# Shaping a minibinder against 6-carboxy-5,6,7,8-tetrahydropterin synthase

A methionine on a target helix, with phenylalanines nearby, marks this site on 6-carboxy-5,6,7,8-tetrahydropterin synthase from Clostridiaceae. A 63-residue minibinder lays two helices across the site. All structures here are computed, and every verdict on binding comes from a predicted interface, not a measurement.

Target sequence: MSYLLECEESFDSSHFLKGHKGKCRNLHGHRWRIKYGLKANELIQSGSSEGMIIDFSDIKSLIKEYFKVYDHALILTDYKEETLTKEEKNFIQACEDMKFRIVHVPFRSTAENMSKFFFNELERVLSEKIPSKNFNVHYVTVYETPNNAATYGGIN

Starting binder: NEDESEFARVLIMLLKEAYERFDGGDLSREEIRNFFKAAIEFFKSNGLDYEAEAFKRIYEEII

In silico complex, binder last:
Amino acid sequence: MSYLLECEESFDSSHFLKGHKGKCRNLHGHRWRIKYGLKANELIQSGSSEGMIIDFSDIKSLIKEYFKVYDHALILTDYKEETLTKEEKNFIQACEDMKFRIVHVPFRSTAENMSKFFFNELERVLSEKIPSKNFNVHYVTVYETPNNAATYGGIN
Amino acid sequence: NEDESEFARVLIMLLKEAYERFDGGDLSREEIRNFFKAAIEFFKSNGLDYEAEAFKRIYEEII
Repeated sequence: MSYLLECEESFDSSHFLKGHKGKCRNLHGHRWRIKYGLKANELIQSGSSEGMIIDFSDIKSLIKEYFKVYDHALILTDYKEETLTKEEKNFIQACEDMKFRIVHVPFRSTAENMSKFFFNELERVLSEKIPSKNFNVHYVTVYETPNNAATYGGIN
Repeated sequence: NEDESEFARVLIMLLKEAYERFDGGDLSREEIRNFFKAAIEFFKSNGLDYEAEAFKRIYEEII
């Protein structure tokens, strides 16, 4: 038996899926909602956070800080240069020249890939910032839109 | 099913960022012109003539 704490963060970013047959090959943006579950077998036994897995304000502040780099960013897959068109190369260079915040990822930025990536990133960050934590990331759900989401972890 | 909302969100984000950088002195007028030109050609190359025309109108009316 265990406890599950659920929280959500959001950020606005843009991306495109090169080679997609449909609309996603266009540059487009989302308000990405990142829902995450933290799982623990025990609650804090004393102090101001007694009866909690972790104080909501503490965890939300830490996770919000992690997601700041994605807010108002272009999420750009690291395509091999030889696979890019002239127009794609020029657009990417123009974004760099504009000093837009660009976050590079080594995978196609689908909701599924993003959910797995953020699962691993949140577990890493929480382990680094709270080395004595007695909870783990149980799942991450990434919502591209209100109706379209993908989850990594927590599924049996 | 929210195609215009998704395009509008990208447009608003890009315009806000370009304005803040230009107003703050981080970008020259030429750098902004080159961005719009590159974006328009990118949209056209993907068959996105509506998006390309929208960017062109905004560029011509504001910059």

The binder's first helix runs from target Lys23 past His28 to Phe100, and its second covers target Met98, Phe91 and Glu87. Each candidate is made from the running best, initially the starting binder, and compared with it.

## I32N/F35Y/F42Y

Is predicted binding worse or better with I32N/F35Y/F42Y? Far worse, so the starting binder stays. Binder Ile32 and Phe35 ordinarily rest against target Met98, and binder Phe42 sits among target Phe16, Leu27, Glu88 and Phe91. The candidate cannot be placed reliably. Adding polar groups to these greasy contacts is a likely cause, though no single mutation can be blamed.

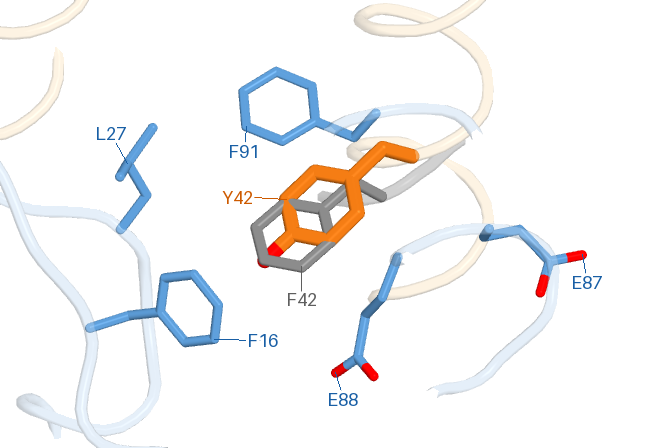
F42Y, with the old side chain gray, the new one orange, and target Phe16, Leu27, Glu87, Glu88 and Phe91 blue. Throughout, dashed lines are the polar contacts of just the one model drawn; the description keeps to bonds found in a majority of the models.

## V10A

Could you tell me whether V10A is expected to bind more tightly or more loosely? More tightly, and it becomes the running best. In the first helix, valine touches target Ser14, Leu27 and His28, while alanine keeps only Leu27 and His28. The smaller side chain may let the helix settle more comfortably in a cramped spot.

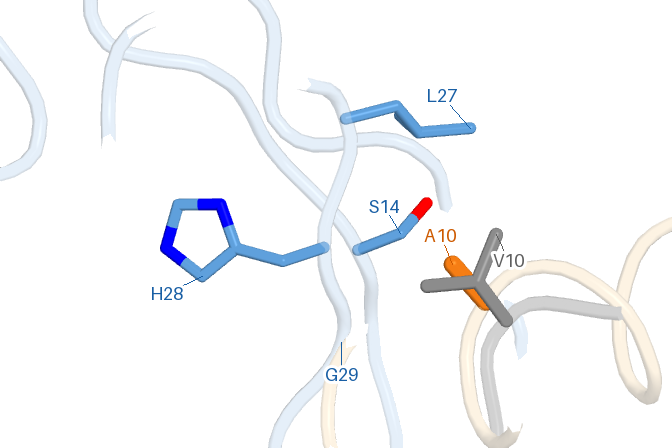
V10A beside target Ser14, Leu27, His28 and Gly29.

## N46E

Up, down or flat: where does N46E send predicted binding? Flat, and it is not kept. Binder Asn46, in the second helix, only grazes target Arg25 and Asn26. Glutamate makes a salt bridge and a backbone hydrogen bond with Arg25, but it also approaches target Glu88, whose like charge may cancel the benefit.

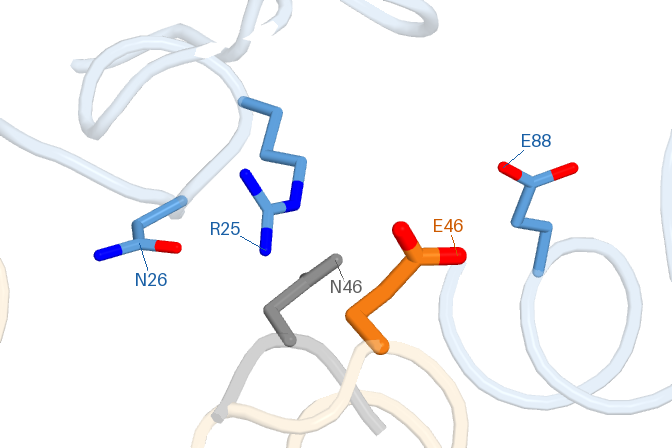
N46E with target Arg25, Asn26 and Glu88.

## A18R/R21V/N46Q

Does A18R/R21V/N46Q make modelled binding worse or better? Worse, so the running best stands. Binder Arg21 hydrogen-bonds to the backbone of target Met98 and Lys99, whereas valine makes no lasting contact. The new Arg18 takes over the Met98 bond and Gln46 engages target Arg25, but binder Glu6 loses target His28 and Gly29. The first helix may be less well seated overall.

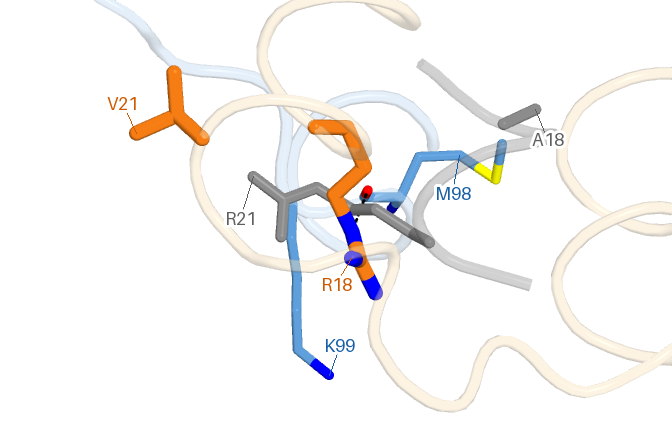
R21V and A18R near target Met98 and Lys99, with the old binder laid onto the new pose.

## R9F/E17M/R21K

Would you expect R9F/E17M/R21K to hold the target more tightly or more loosely? More tightly, by prediction, and all three first-helix mutations carry forward. Phe9 keeps arginine's contacts with target Gly29 and His30 and adds Asp12 and Arg31. Met17 offers target Phe100 a nonpolar neighbour in place of a charged one. Lys21 retains the hydrogen bond to the backbone of target Lys99, though not that to Met98. Improved packing plausibly explains the joint gain.

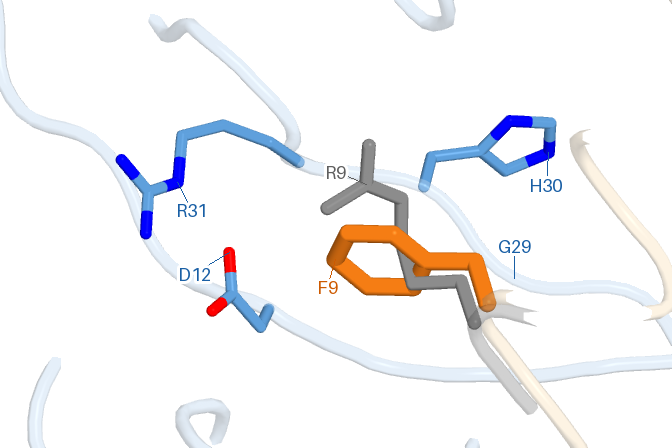
R9F against target Asp12, Gly29, His30 and Arg31.

## F7E/E31T/L48Q

Does computed affinity go up, down or stay flat with F7E/E31T/L48Q? Up by a large margin, giving a new running best. Binder Phe7 hardly reaches the target, but Glu7 hydrogen-bonds to target Asn26. In the binder's loop, Gln48 keeps leucine's contact with Asn26 and adds a hydrogen bond to the backbone of target Leu27. Thr31 settles against target Asp97 and Met98, where glutamate only brushes Met98. Polar partners seem to suit the target's Asn26 loop, although the credit belongs to the set.

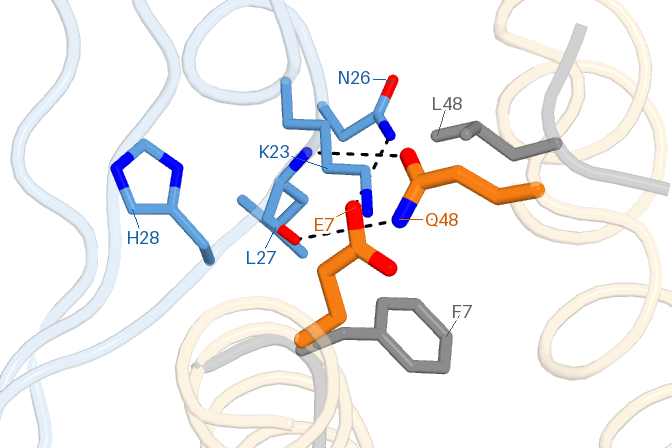
F7E and L48Q around target Lys23, Asn26, Leu27 and His28.

## A10N

Is binding predicted to be worse or better with A10N? Worse, so alanine stays. Asparagine hydrogen-bonds to the backbone of target Leu27 and Gly29, but binder Glu6 loses its own backbone bond to Gly29, and binder Asp3 leaves target Lys23. Together with the valine result, this suggests that position 10 has little room to spare.

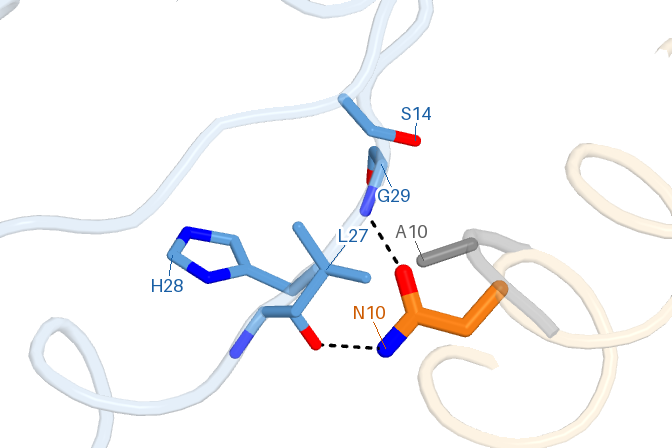
A10N beside target Ser14, Leu27, His28 and Gly29.

## N34V

Could you say whether N34V binds more tightly or more loosely in the model? Neither; it does about as well and is left behind. Both side chains merely skim target Ala94, so this second-helix position appears peripheral. Binder Thr31 loses its contact with target Met98 at no evident cost.

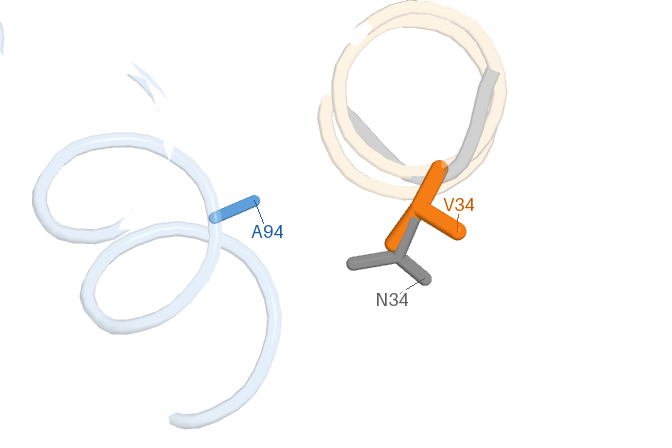
N34V near target Ala94.

## D3E

Up, down or flat: what does D3E do to expected binding? Flat, and Asp3 remains. Near the start of the first helix, aspartate forms a salt bridge with target Lys23. The longer glutamate still touches that lysine without the bridge, suggesting that this charge pair contributes little.

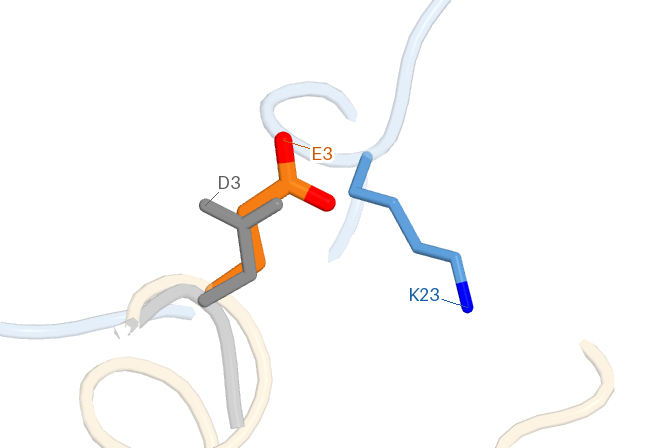
D3E next to target Lys23.

## M17S/A18M/Q48H

Is modelled binding worse or better with M17S/A18M/Q48H? Far worse, and the set is dropped. Binder Met17 lies against target His72 and Phe100, which the short serine scarcely reaches. Met18 adds packing against target Met98 and Phe100. His48 hydrogen-bonds to target Asn26 instead of the Leu27 backbone, while binder Glu7 loses Asn26. Losses in both regions probably outweigh the new packing.

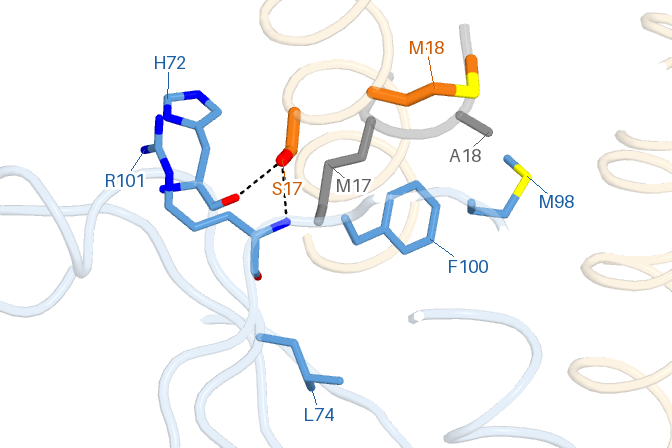
M17S and A18M with target His72, Leu74, Met98, Phe100 and Arg101.

## L14K/A39I/S45P

Would you tell me whether L14K/A39I/S45P is predicted to bind more tightly or more loosely? Far more loosely, so nothing carries forward. Binder Leu14 nestles among target Leu27, Leu74 and Phe91. Lysine instead pairs with target Asp12, and the binder shifts. Ile39 still meets target Phe91, but Pro45 gives up serine's contact with target Glu87. Both a charge at a nonpolar patch and a proline in a helix could contribute.

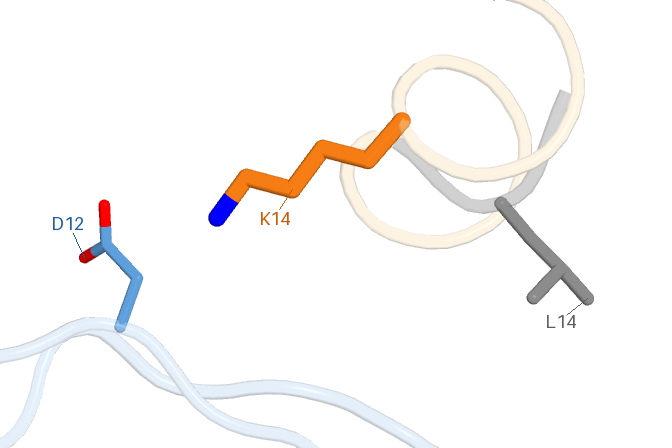
L14K and target Asp12, with the old binder laid onto the new pose.

## F9R/A18K/Q48F

Is predicted affinity up, down or flat with F9R/A18K/Q48F? Sharply down, leaving the running best in place. Arg9 loses phenylalanine's hold on target Asp12, Gly29 and His30. Phe48 touches target Lys23, Arg25 and Asn26, but its ring cannot supply glutamine's hydrogen bond. Lys18 bonds to the backbone of target Met98 and Lys99, apparently too little compensation, and binder Glu6 again loses its bond to target Gly29.

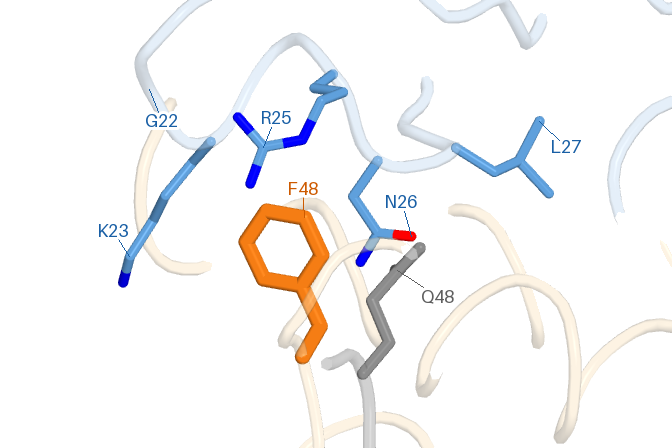
Q48F among target Gly22, Lys23, Arg25, Asn26 and Leu27.

## N46K

Does N46K leave computed binding worse or better? Neither, and Asn46 stays. Where asparagine makes only glancing contact, lysine reaches target Phe16, bonds to the backbone of target Arg25 and forms a salt bridge with target Glu88. Neither charge helps here, perhaps because each finds both an attractive and a repulsive neighbour.

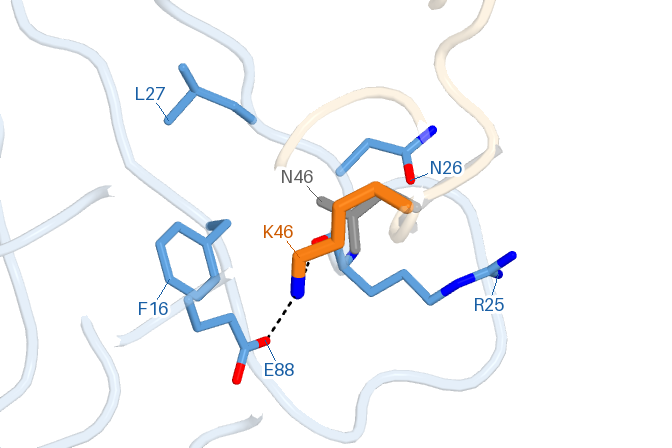
N46K with target Phe16, Arg25, Asn26, Leu27 and Glu88.

## M13S/I32K/F35N

May I ask whether M13S/I32K/F35N is expected to bind more tightly or more loosely? Far more loosely, and it is set aside. In the running best, Met13 covers target Ser13, Ser14 and His72, while Ile32 and Phe35 meet target Met98. The candidate has no dependable placement, so its contacts are unknown. Loss of nonpolar bulk from both helices is a reasonable explanation.

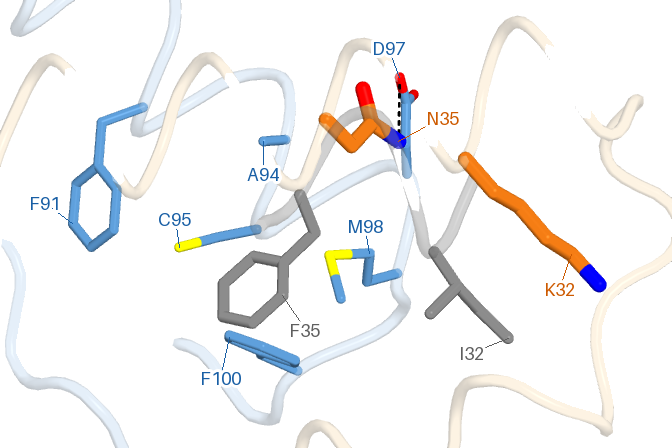
F35N and I32K near target Phe91, Ala94, Cys95, Asp97, Met98 and Phe100.

## L14F

Up, down or flat: how does L14F move predicted binding? Up, and it joins the running best. Phenylalanine keeps leucine's contacts with target Leu27, Leu74 and Phe91 and extends to target Phe100. Binder Phe42 also gains contact with target Leu27. The larger ring seems to fill this hydrophobic hollow more completely.

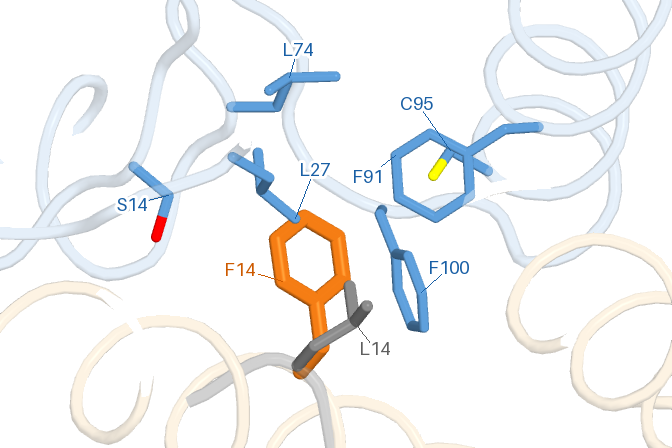
L14F among target Ser14, Leu27, Leu74, Phe91, Cys95 and Phe100.

## D3E/S5R/L27M

Is expected binding worse or better with D3E/S5R/L27M? About the same, so the set is not adopted. Either acid at binder position 3 touches target Lys23, and neither serine nor arginine at position 5 holds a contact. In the binder's loop, Met27 keeps leucine's contact with target Met98 and adds Lys99, with no apparent benefit.

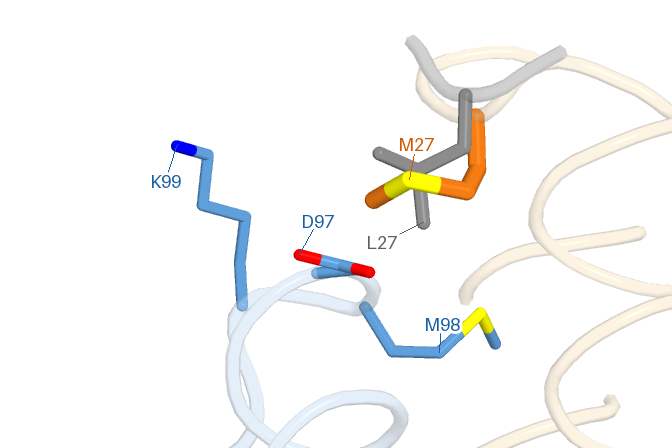
Binder L27M beside target Asp97, Met98 and Lys99.

## F35I

Could you tell me whether F35I binds more tightly or more loosely by prediction? Far more loosely, so Phe35 stays. Its ring spans target Phe91, Ala94, Met98 and Phe100. Isoleucine touches target Ala94, Asp97 and Met98 but misses both aromatics, and binder Phe14 loses target Leu27, Leu74 and Phe100 in exchange for Cys95 and Met98. Hydrophobicity alone appears insufficient: the ring may also keep Phe14 in position.

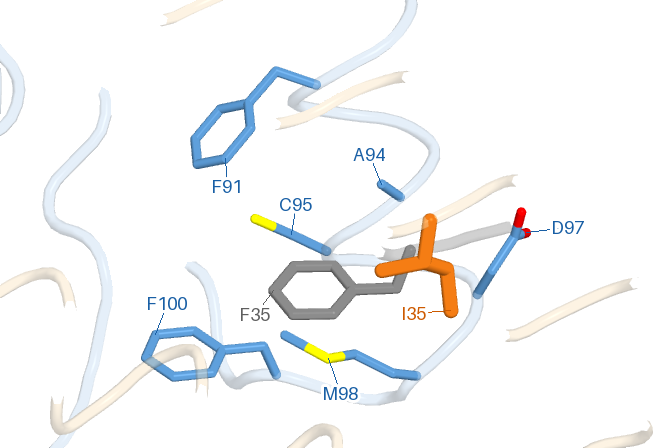
F35I with target Phe91, Ala94, Cys95, Asp97, Met98 and Phe100.

## S45A

Does modelled affinity go up, down or stay flat with S45A? It stays flat, and serine is retained. Both small side chains rest against target Glu87 from the second helix, so the hydroxyl seems dispensable.

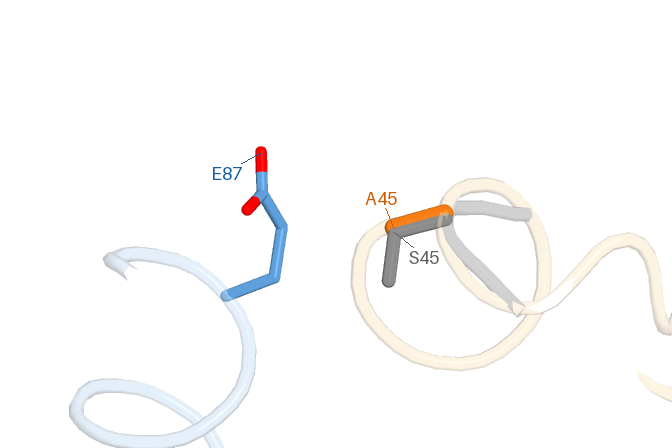
S45A next to target Glu87.

## What does this target want from a binder?

The best design overall is the L14F candidate, which carries F7E/R9F/V10A/L14F/E17M/R21K/E31T/L48Q. Its interface is confidently modelled, and it is predicted to bind far better than the starting binder.

Final sequence: NEDESEEAFALIMFLKMAYEKFDGGDLSRETIRNFFKAAIEFFKSNGQDYEAEAFKRIYEEII

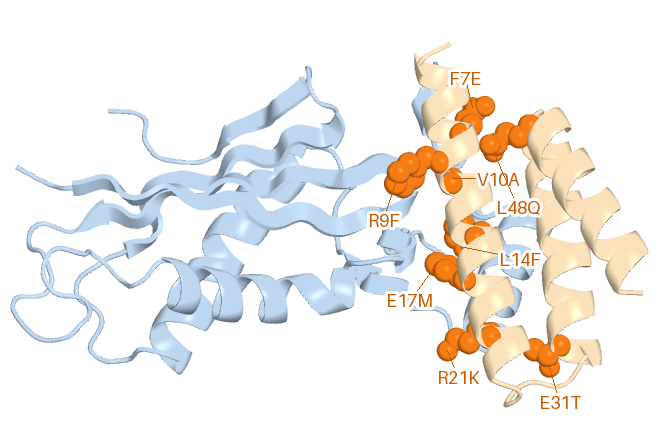
The final complex, with the target pale blue, the binder pale orange and the side chains that differ from the start as orange spheres.

The predictions favor aromatic rings at binder positions 14 and 35, against the patch around target Phe91 and Phe100, and a small alanine at position 10, against target Leu27 and His28. Single mutations support each of these choices.

Evidence from grouped mutations is less direct. It favors nonpolar packing from binder Phe9, Met13, Met17, Ile32 and Phe42, with hydrogen bonds from binder Glu7 and Gln48 to the target's Asn26 loop and a long, basic side chain at position 21 reaching the backbone of target Lys99. The changes at binder positions 3, 5, 27 and 34, either charge at 46 and alanine at 45 make little difference.

The predictions disfavor polar or charged replacements in the hydrophobic core, extra bulk at position 10 and loss of the ring at 35. Larger residues at 18 and proline at 45 are suspect, though they appear only alongside other mutations. A new hydrogen bond or salt bridge is not enough by itself, and the favored designs add polar contacts while keeping the core packed and the first helix seated against target Gly29.